# Reading a Nanobody Interface, One Substitution at a Time

The target is a homing endonuclease from an unclassified member of the Caudoviricetes, and the sequence shown may be one domain of it. Homing endonucleases cut DNA at specific recognition sites.

Target sequence: MEIWKDIKGYENKYQVSNKGNIRNIKTGKQLKIQFYKSGYCYIDLYCDGINKHYLIHRLVAQAFIPNPNNFPCINHKDGKRSNNNVDNLEWCTQQYNVNYGNCRELQARKTRKQVYGISIQTGDKTRIFNSLKDAAEWCKTRGYPKASQGGITYALYSKNHTIYGYYWYFV

The binder is a nanobody, a single antibody domain that touches its target mainly through three loops, CDR1 to CDR3. Both chains are numbered sequentially from their first residue.

Starting nanobody: QVQLVESGGGLVQAGGSLRLSCAASGFTFIIPYMAWYRQAPGKEREWVAAIHVRPGATKYADSVKGRFTISRDNAKNTVYLQMNSLKPEDTAVYYCYVISRDEYWGQGTQVTVSA

Folding the sequences together gives this model.
Amino acid sequence: MEIWKDIKGYENKYQVSNKGNIRNIKTGKQLKIQFYKSGYCYIDLYCDGINKHYLIHRLVAQAFIPNPNNFPCINHKDGKRSNNNVDNLEWCTQQYNVNYGNCRELQARKTRKQVYGISIQTGDKTRIFNSLKDAAEWCKTRGYPKASQGGITYALYSKNHTIYGYYWYFV
Amino acid sequence: QVQLVESGGGLVQAGGSLRLSCAASGFTFIIPYMAWYRQAPGKEREWVAAIHVRPGATKYADSVKGRFTISRDNAKNTVYLQMNSLKPEDTAVYYCYVISRDEYWGQGTQVTVSA
Repeated sequence: MEIWKDIKGYENKYQVSNKGNIRNIKTGKQLKIQFYKSGYCYIDLYCDGINKHYLIHRLVAQAFIPNPNNFPCINHKDGKRSNNNVDNLEWCTQQYNVNYGNCRELQARKTRKQVYGISIQTGDKTRIFNSLKDAAEWCKTRGYPKASQGGITYALYSKNHTIYGYYWYFV
Repeated sequence: QVQLVESGGGLVQAGGSLRLSCAASGFTFIIPYMAWYRQAPGKEREWVAAIHVRPGATKYADSVKGRFTISRDNAKNTVYLQMNSLKPEDTAVYYCYVISRDEYWGQGTQVTVSA
């Protein structure tokens, strides 16, 4: 159920929802939210012809989540900065927020680098390769002396997932 | 390791000027969003001014527009807040704020404006 609260300083003009949406009270129209490459969402709100910049995660947390310990940062529990549902947000210390992001990034990088192949001919699964370079070097020993990690990368992101006699997948 | 170091705060008489600096280190790419917030005793932290990486993309709170100027030096990874025509109500701890992969706050620098 979407719940709306007035944005401080914009009473009777703009509201923020527990789902991270912004609306104009008078028209009922939701405003278009923009984001940075990292996923952090922002919006510009007009007041008396002056444009002010707001970060959505902060607007949501300030409206819906008590902060009795006066924590300065807001963590996105799923690691996706564009998911500003109140259930995904928590007030935290800066150190906690940075460590949380570091742990998730290290796990994503480790998983993203590990790959395996399934033989097109036999259906047999290879071992888990710890890097694209490792997989490419192994392919060279399997009759593909010009195999490269660029080739494995191409297959991993292609529709067919195939190169050097195998289907390739991230673990 | 990411660090934000503010400087330039102090005591000034009403009508005076101060220039705040925030040196950002530990970033390997252009910071898309840099801002100043402030917090007076007993009040919530409030946004003051922001500057985007795009040229000419500065924004100000109503209470400081025309008196404060935010700028950045990308070579030094530093954001500045030039504060002119200071008023007692500008008294607060001023915080540097940066958005990149994560959000980051500086330690804050005290600005006190006497009547």

Every structure and every binding outcome here is computed; none is measured.

In the starting model, CDR3 lies across the target's strands and nearby helices. The binder's Glu103 forms a salt bridge with the target's Arg58 and hydrogen bonds with His57, while Asp102 pairs with Arg81. In CDR1, Tyr33 rests on the target's Tyr36 and His53. In CDR2, His52 also meets Tyr36, and Lys59 pairs with Asp44. Each mutant below is compared with the current lead, which at first is this starting design.

## 1. H52F

Problem: Does H52F, in CDR2, compromise predicted recognition of the target?

Solution: No, predicted recognition improves, and the mutant becomes the current lead. His52 packs against the target's Tyr36; Phe52 packs against His53 instead. The likely reason is that phenylalanine, less polar than histidine, is better suited to burial beside an aromatic neighbor.

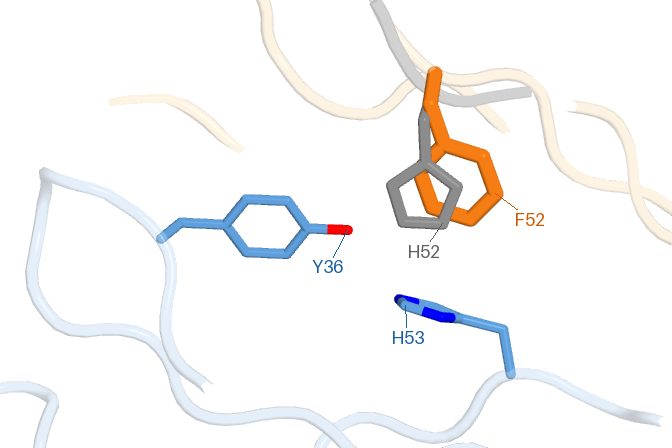
Close-up of H52F, with the old side chain in gray, the new one in orange, and the target's Tyr36 and His53 in blue. Dashes in these pictures mark polar contacts in a single prediction; the description keeps to bonds found in a majority of the models.

## 2. K59Y, Y97G and D102Y

Problem: Can you please tell me, is the mutant with K59Y in CDR2 and Y97G and D102Y in CDR3 predicted to be better, worse, or the same as the current lead for binding the target?

Solution: Much worse, by prediction, so the lead stays. In the lead, Lys59 and Asp102 form salt bridges with the target's Asp44 and Arg81, and Tyr97 packs on Leu55. The mutant has no reliable modelled placement. Losing two charge pairs and an aromatic ring together may be too costly, but the trial cannot divide the blame.

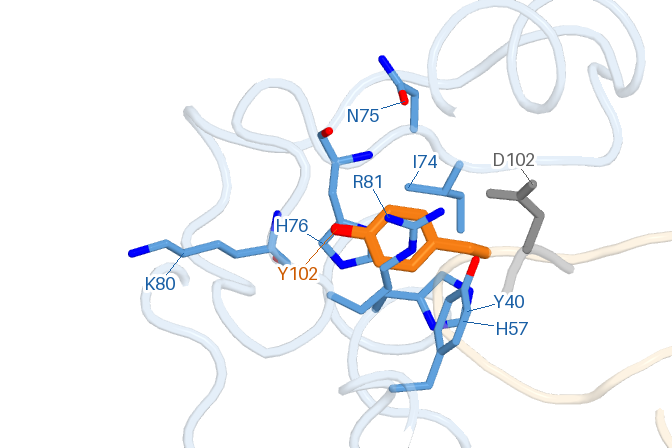
Close-up of D102Y laid onto the earlier design's pose, with the target's Tyr40, His57, Ile74, Asn75, His76, Lys80 and Arg81.

## 3. F52Y and S100Y

Problem: Say whether F52Y in CDR2 together with S100Y in CDR3 is predicted to hurt or help the binder's binding to the target.

Solution: It hurts, and the predicted loss is large; the lead is unchanged. Tyr52 gains a hydrogen bond to the target's Tyr36 and packs on it, giving up Phe52's contact with His53. At position 100, the serine's backbone hydrogen bond to Ser38 disappears, and Tyr100 has little contact with that residue. Tyrosine's bulk may be the trouble at 100, though the paired substitutions leave this unproven.

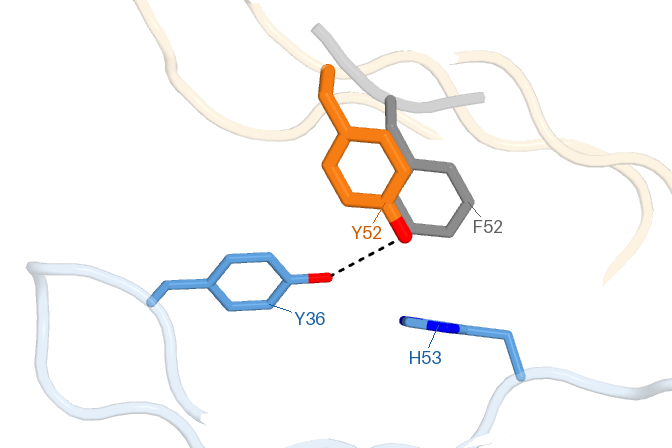
Close-up of F52Y, with the target's Tyr36 and His53.

## 4. E103V

Problem: Does E103V, in CDR3, compromise predicted recognition of the target?

Solution: Yes, predicted recognition is severely compromised, and the lead stays. Glu103 has a salt bridge with the target's Arg58, hydrogen bonds to His57 and the backbone of Ile74, and packing on His57 and Cys73; its own backbone also bonds to Tyr40. The valine mutant cannot be placed with confidence. Valine's side chain has neither charge nor hydrogen-bonding groups, which probably explains the loss.

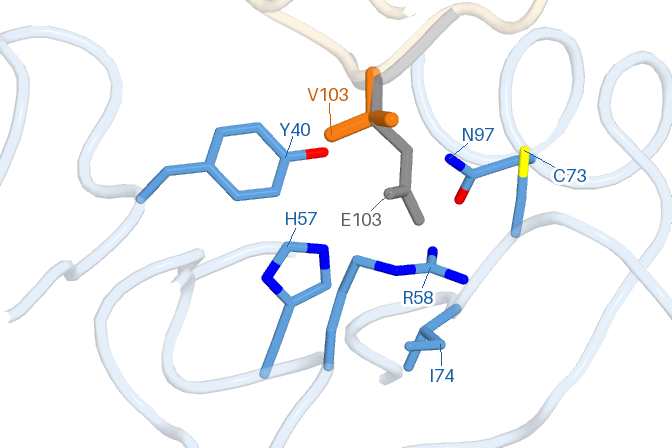
Close-up of E103V laid onto the earlier design's pose, with the target's Tyr40, His57, Arg58, Cys73, Ile74 and Asn97.

## 5. Y33G, K59I and I99L

Problem: Can you please tell me, is the mutant with Y33G in CDR1, K59I in CDR2 and I99L in CDR3 predicted to be better, worse, or the same as the current lead for binding the target?

Solution: Far worse, according to the prediction, and it is not carried forward. The lead's Tyr33 packs on the target's Tyr36 and His53, Lys59 pairs with Asp44, and Ile99 packs on Tyr40 and Leu55. No dependable pose replaces these contacts. Glycine removes a whole aromatic side chain and isoleucine removes a charge, so either could contribute; the trial does not separate them.

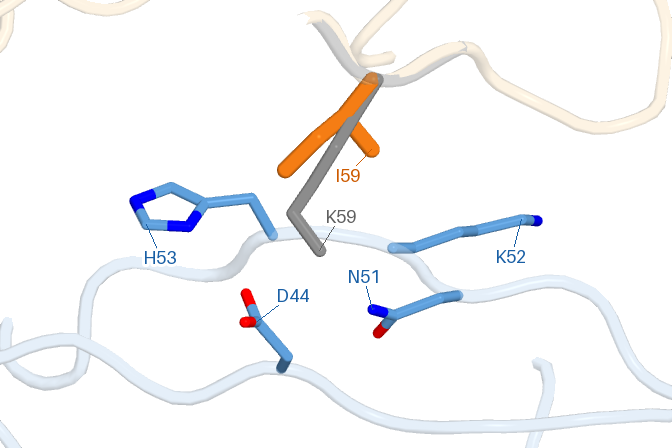
Close-up of K59I laid onto the earlier design's pose, with the target's Asp44, Asn51, Lys52 and His53.

## 6. F29S and S100G

Problem: Say whether F29S in CDR1 together with S100G in CDR3 is predicted to hurt or help the binder's binding to the target.

Solution: It helps, by prediction, and this mutant becomes the current lead. Position 29 has no steady target contact before or after. Position 100 keeps its backbone hydrogen bond to the target's Ser38, which needs no side chain. The contacts therefore do not explain the gain, nor show which substitution matters.

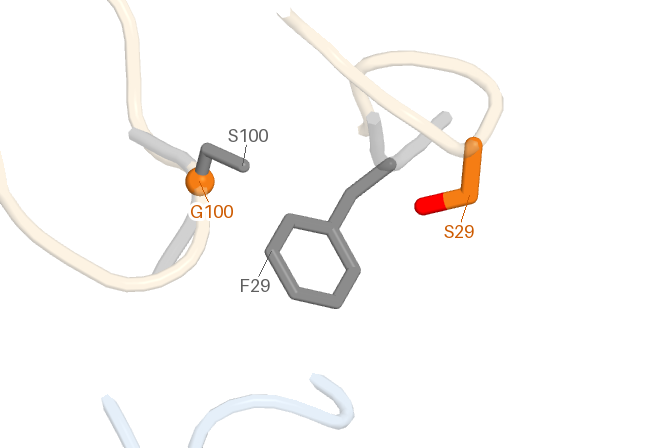
Close-up of S100G and F29S, where no target residue is close enough to be drawn.

## 7. E103R

Problem: Does E103R, in CDR3, compromise predicted recognition of the target?

Solution: Yes, predicted recognition drops sharply, and the lead stands. Glu103's salt bridge with the target's Arg58 depends on opposite charges. Arginine reverses the binder's charge, so repulsion from Arg58 is a plausible cause. The model offers no confident arrangement for the new side chain.

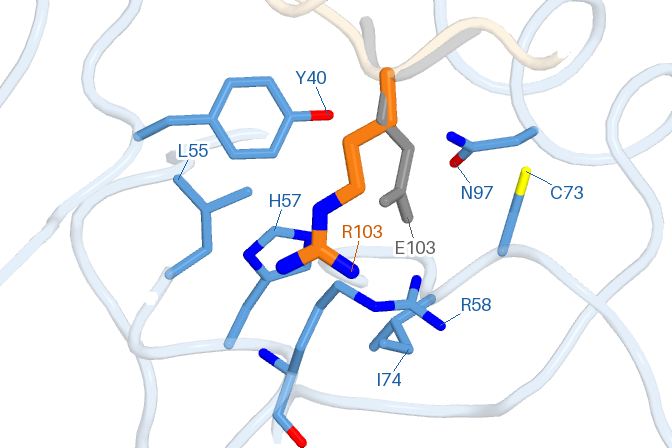
Close-up of E103R laid onto the earlier design's pose, with the target's Tyr40, Leu55, His57, Arg58, Cys73, Ile74 and Asn97.

## 8. Y33H

Problem: Can you please tell me, is the Y33H mutant, changed in CDR1, predicted to be better, worse, or the same as the current lead for binding the target?

Solution: Worse, by prediction, so the lead is kept. His33 still packs on the target's Tyr36 and His53, as Tyr33 does, and even adds a hydrogen bond to Tyr36. The contact list does not account for the loss; histidine's smaller, more polar ring may simply suit this aromatic patch less well.

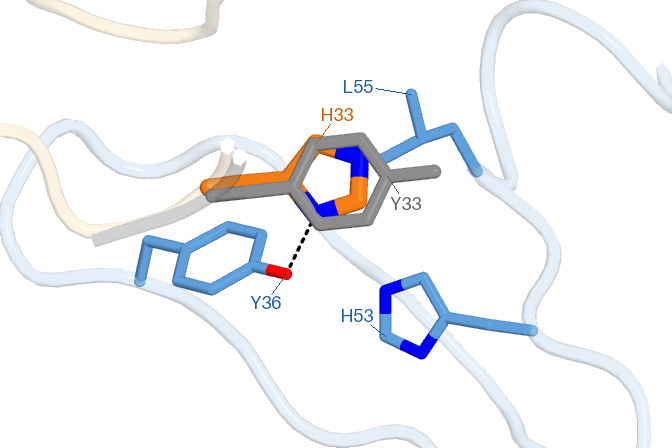
Close-up of Y33H, with the target's Tyr36, His53 and Leu55.

## 9. R101P and E103R

Problem: Say whether R101P together with E103R, both in CDR3, is predicted to hurt or help the binder's binding to the target.

Solution: It hurts badly in the prediction, and the lead remains. Arg101 has a backbone hydrogen bond to the target's Arg81, and its side chain bonds to Asn102 and the backbone of Val98. The double mutant has no trustworthy pose. E103R again sets a positive charge against Arg58, probably enough to do harm, so what R101P adds is unknown.

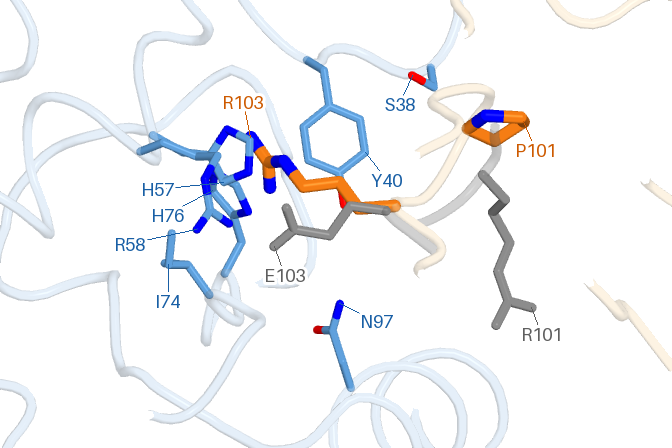
Close-up of E103R and R101P laid onto the earlier design's pose, with the target's Ser38, Tyr40, His57, Arg58, Ile74, His76 and Asn97.

## 10. P32M

Problem: Does P32M, in CDR1, compromise predicted recognition of the target?

Solution: Yes, predicted recognition is compromised, and the lead does not change. Yet the contacts grow: Pro32 packs only on the target's Tyr36, while Met32 also reaches Lys37 and Ser38. Elsewhere the binder's Glu44, Trp47 and Phe52 gain packing on Lys8, His53 and Tyr36. Nothing in these contacts explains the decline, a reminder that more contacts need not mean better predicted binding.

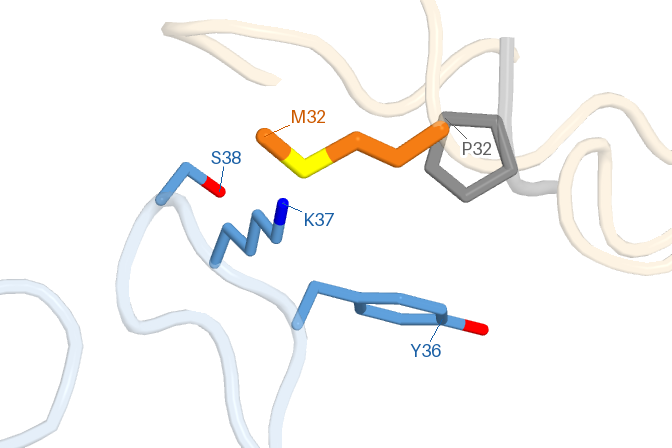
Close-up of P32M, with the target's Tyr36, Lys37 and Ser38.

## 11. R101Y

Problem: Can you please tell me, is the R101Y mutant, changed in CDR3, predicted to be better, worse, or the same as the current lead for binding the target?

Solution: Much worse, on this prediction, and the lead holds. Tyr101 keeps the backbone hydrogen bond to the target's Arg81 and packs on that residue. It loses Arg101's side-chain bonds to Asn102 and the backbone of Val98. Those lost bonds seem to matter more than the relief of having two like-charged arginines close together.

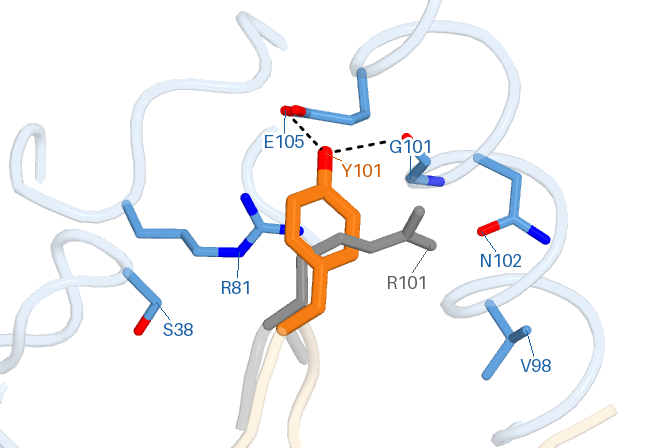
Close-up of R101Y, with the target's Ser38, Arg81, Val98, Gly101, Asn102 and Glu105.

## 12. D102M and E103Y

Problem: Say whether D102M together with E103Y, both in CDR3, is predicted to hurt or help the binder's binding to the target.

Solution: It hurts, with a large predicted loss, and the lead stays in place. Asp102 and Glu103 form salt bridges with the target's Arg81 and Arg58. Neither replacement carries a negative charge, which likely contributes. The mutant's pose is too uncertain to show more, and the two effects cannot be separated.

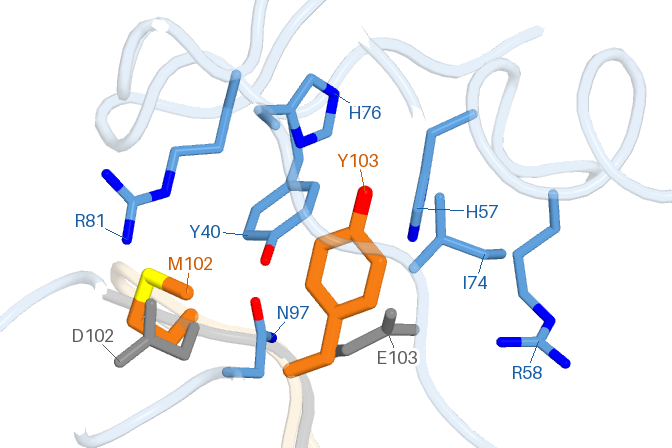
Close-up of E103Y and D102M laid onto the earlier design's pose, with the target's Tyr40, His57, Arg58, Ile74, His76, Arg81 and Asn97.

## 13. P32F, Y33M and D102Y

Problem: Does the combination of P32F and Y33M in CDR1 with D102Y in CDR3 compromise predicted recognition of the target?

Solution: No, predicted recognition improves, and the triple mutant becomes the current lead. Phe32 packs on the target's Tyr36, Lys37 and Ser38, where Pro32 meets only Tyr36. Met33 keeps Tyr36 but drops His53. Tyr102 gives up the salt bridge with Arg81, packs on Val98, Gly101 and Asn102, and hydrogen bonds to Asn102's side chain and backbone. Tyrosine can both pack and hydrogen bond, which may offset the lost charge pair, but credit belongs to the trio.

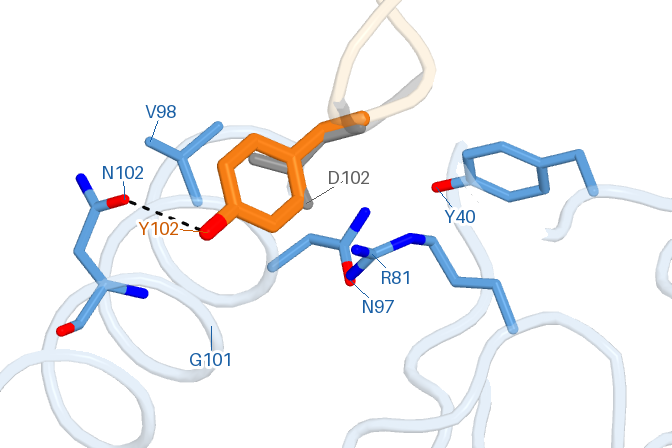
Close-up of D102Y, with the target's Tyr40, Arg81, Asn97, Val98, Gly101 and Asn102.

## 14. Y102L

Problem: Can you please tell me, is the Y102L mutant, changed in CDR3, predicted to be better, worse, or the same as the current lead for binding the target?

Solution: Worse, as modelled, so Tyr102 stays in the lead. Leu102 retains packing on the target's Val98 but loses contact with Gly101 and both hydrogen bonds to Asn102. Leucine's side chain cannot hydrogen bond, a likely reason for the decline.

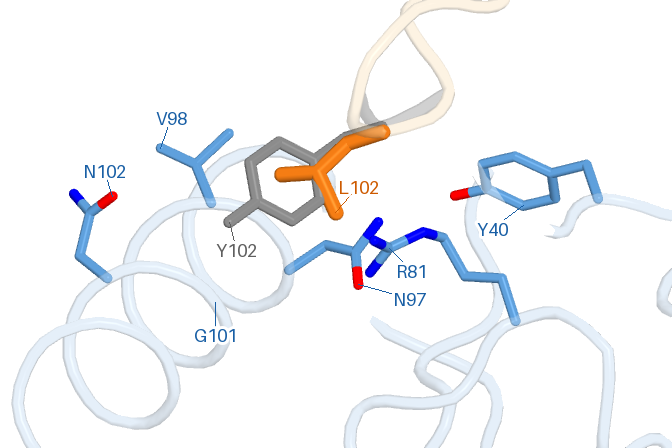
Close-up of Y102L, with the target's Tyr40, Arg81, Asn97, Val98, Gly101 and Asn102.

## 15. F32H and E103Y

Problem: Say whether F32H in CDR1 together with E103Y in CDR3 is predicted to hurt or help the binder's binding to the target.

Solution: It hurts, and the computed drop is large; the lead is retained. Phe32 packs on the target's Tyr36, Lys37 and Ser38, while Glu103 pairs with Arg58. The model finds no convincing position for either replacement. Loss of the negative charge at 103 is a reasonable suspect, but F32H may also contribute.

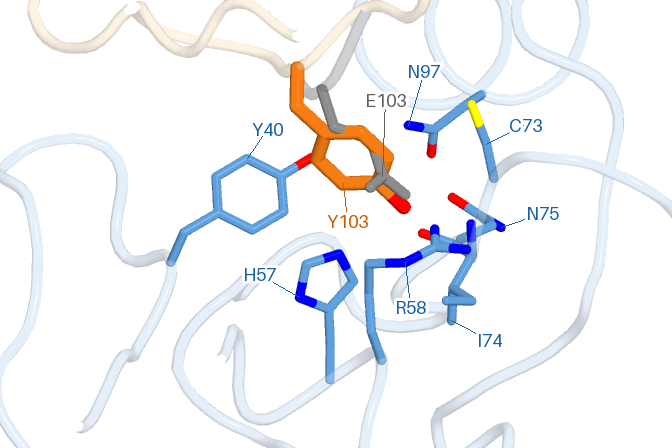
Close-up of E103Y laid onto the earlier design's pose, with the target's Tyr40, His57, Arg58, Cys73, Ile74, Asn75 and Asn97.

## 16. G100S

Problem: Does G100S, in CDR3, compromise predicted recognition of the target?

Solution: No, predicted recognition is essentially unaffected, and the lead keeps Gly100. Both residues make the same backbone hydrogen bond to the target's Ser38, and both are small, which probably explains the tie. Modest new packing by the binder's Arg101 on Glu105 and Tyr104 on Val98 brings no clear predicted benefit.

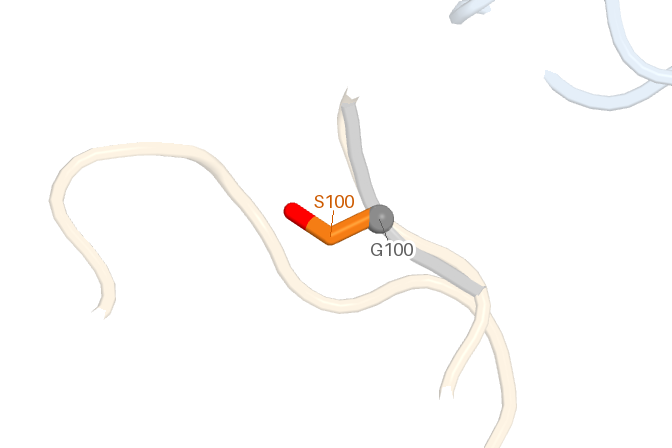
Close-up of G100S, where no target residue is close enough to be drawn.

## 17. S29F, Y102D and E103R

Problem: Can you please tell me, is the mutant with S29F in CDR1 and Y102D and E103R in CDR3 predicted to be better, worse, or the same as the current lead for binding the target?

Solution: Far worse, by prediction, and the lead is unchanged. Ser29 has no steady target contact, Tyr102 packs and hydrogen bonds around the target's Asn102, and Glu103 pairs with Arg58. No confident pose emerges for the mutant. The charge reversal at 103 is the likeliest culprit, since E103R alone also fares far worse; the other two effects remain hidden.

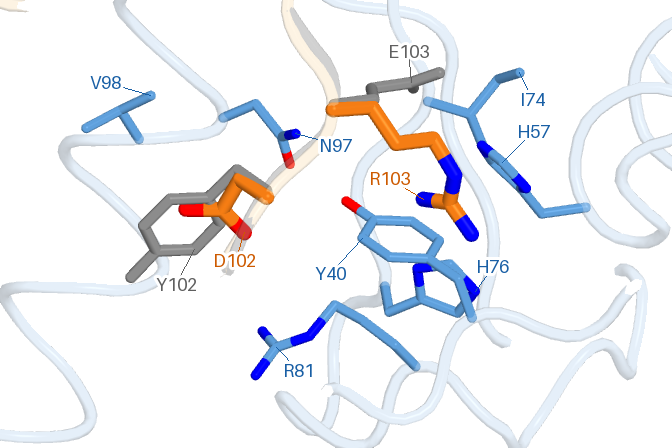
Close-up of E103R and Y102D laid onto the earlier design's pose, with the target's Tyr40, His57, Ile74, His76, Arg81, Asn97 and Val98.

## The final design

The best design overall is the triple mutant of problem 13, which also carries H52F, F29S and S100G. It is predicted to bind far better than the starting nanobody, with a confidently modelled interface.

Final nanobody: QVQLVESGGGLVQAGGSLRLSCAASGFTSIIFMMAWYRQAPGKEREWVAAIFVRPGATKYADSVKGRFTISRDNAKNTVYLQMNSLKPEDTAVYYCYVIGRYEYWGQGTQVTVSA

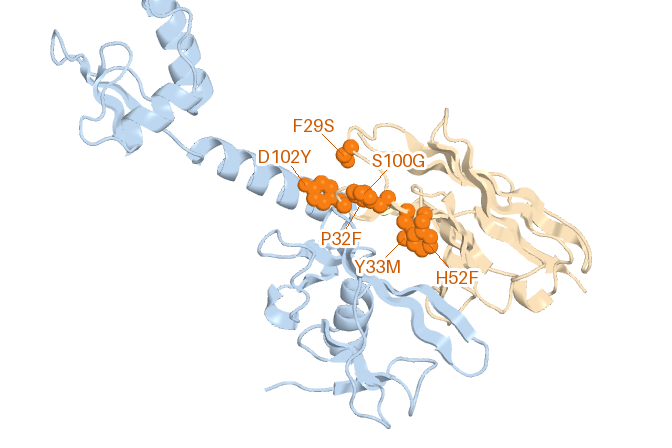
The whole final complex, with the target in pale blue, the binder in pale orange, and the side chains that differ from the start as orange spheres.

## What this target wants from a binder

The predictions favor CDR3 as the heart of the interface. Position 103 wants glutamate, facing the target's Arg58 and His57: valine and arginine each fail badly alone, and tyrosine fails in both combinations tried. Position 101 favors arginine, whose side chain can hydrogen bond; tyrosine is far worse. At 102, tyrosine suits the final design better than leucine, although aspartate serves the earlier leads through Arg81. Position 100 should stay small, as glycine and serine are nearly equivalent.

Around the target's Tyr36 and His53, phenylalanine is favored over histidine at 52. Phenylalanine at 32 and methionine at 33 belong to a successful trio, so their separate worth is unknown; methionine at 32 and histidine at 33 are each worse alone in an earlier lead. Lys59, facing Asp44, and Tyr97 and Ile99, packing near Leu55, are sensible to keep, but their replacements are tested only in groups.

Above all, avoid losing or reversing the negative charge at 103, and do not judge a substitution by its number of contacts alone.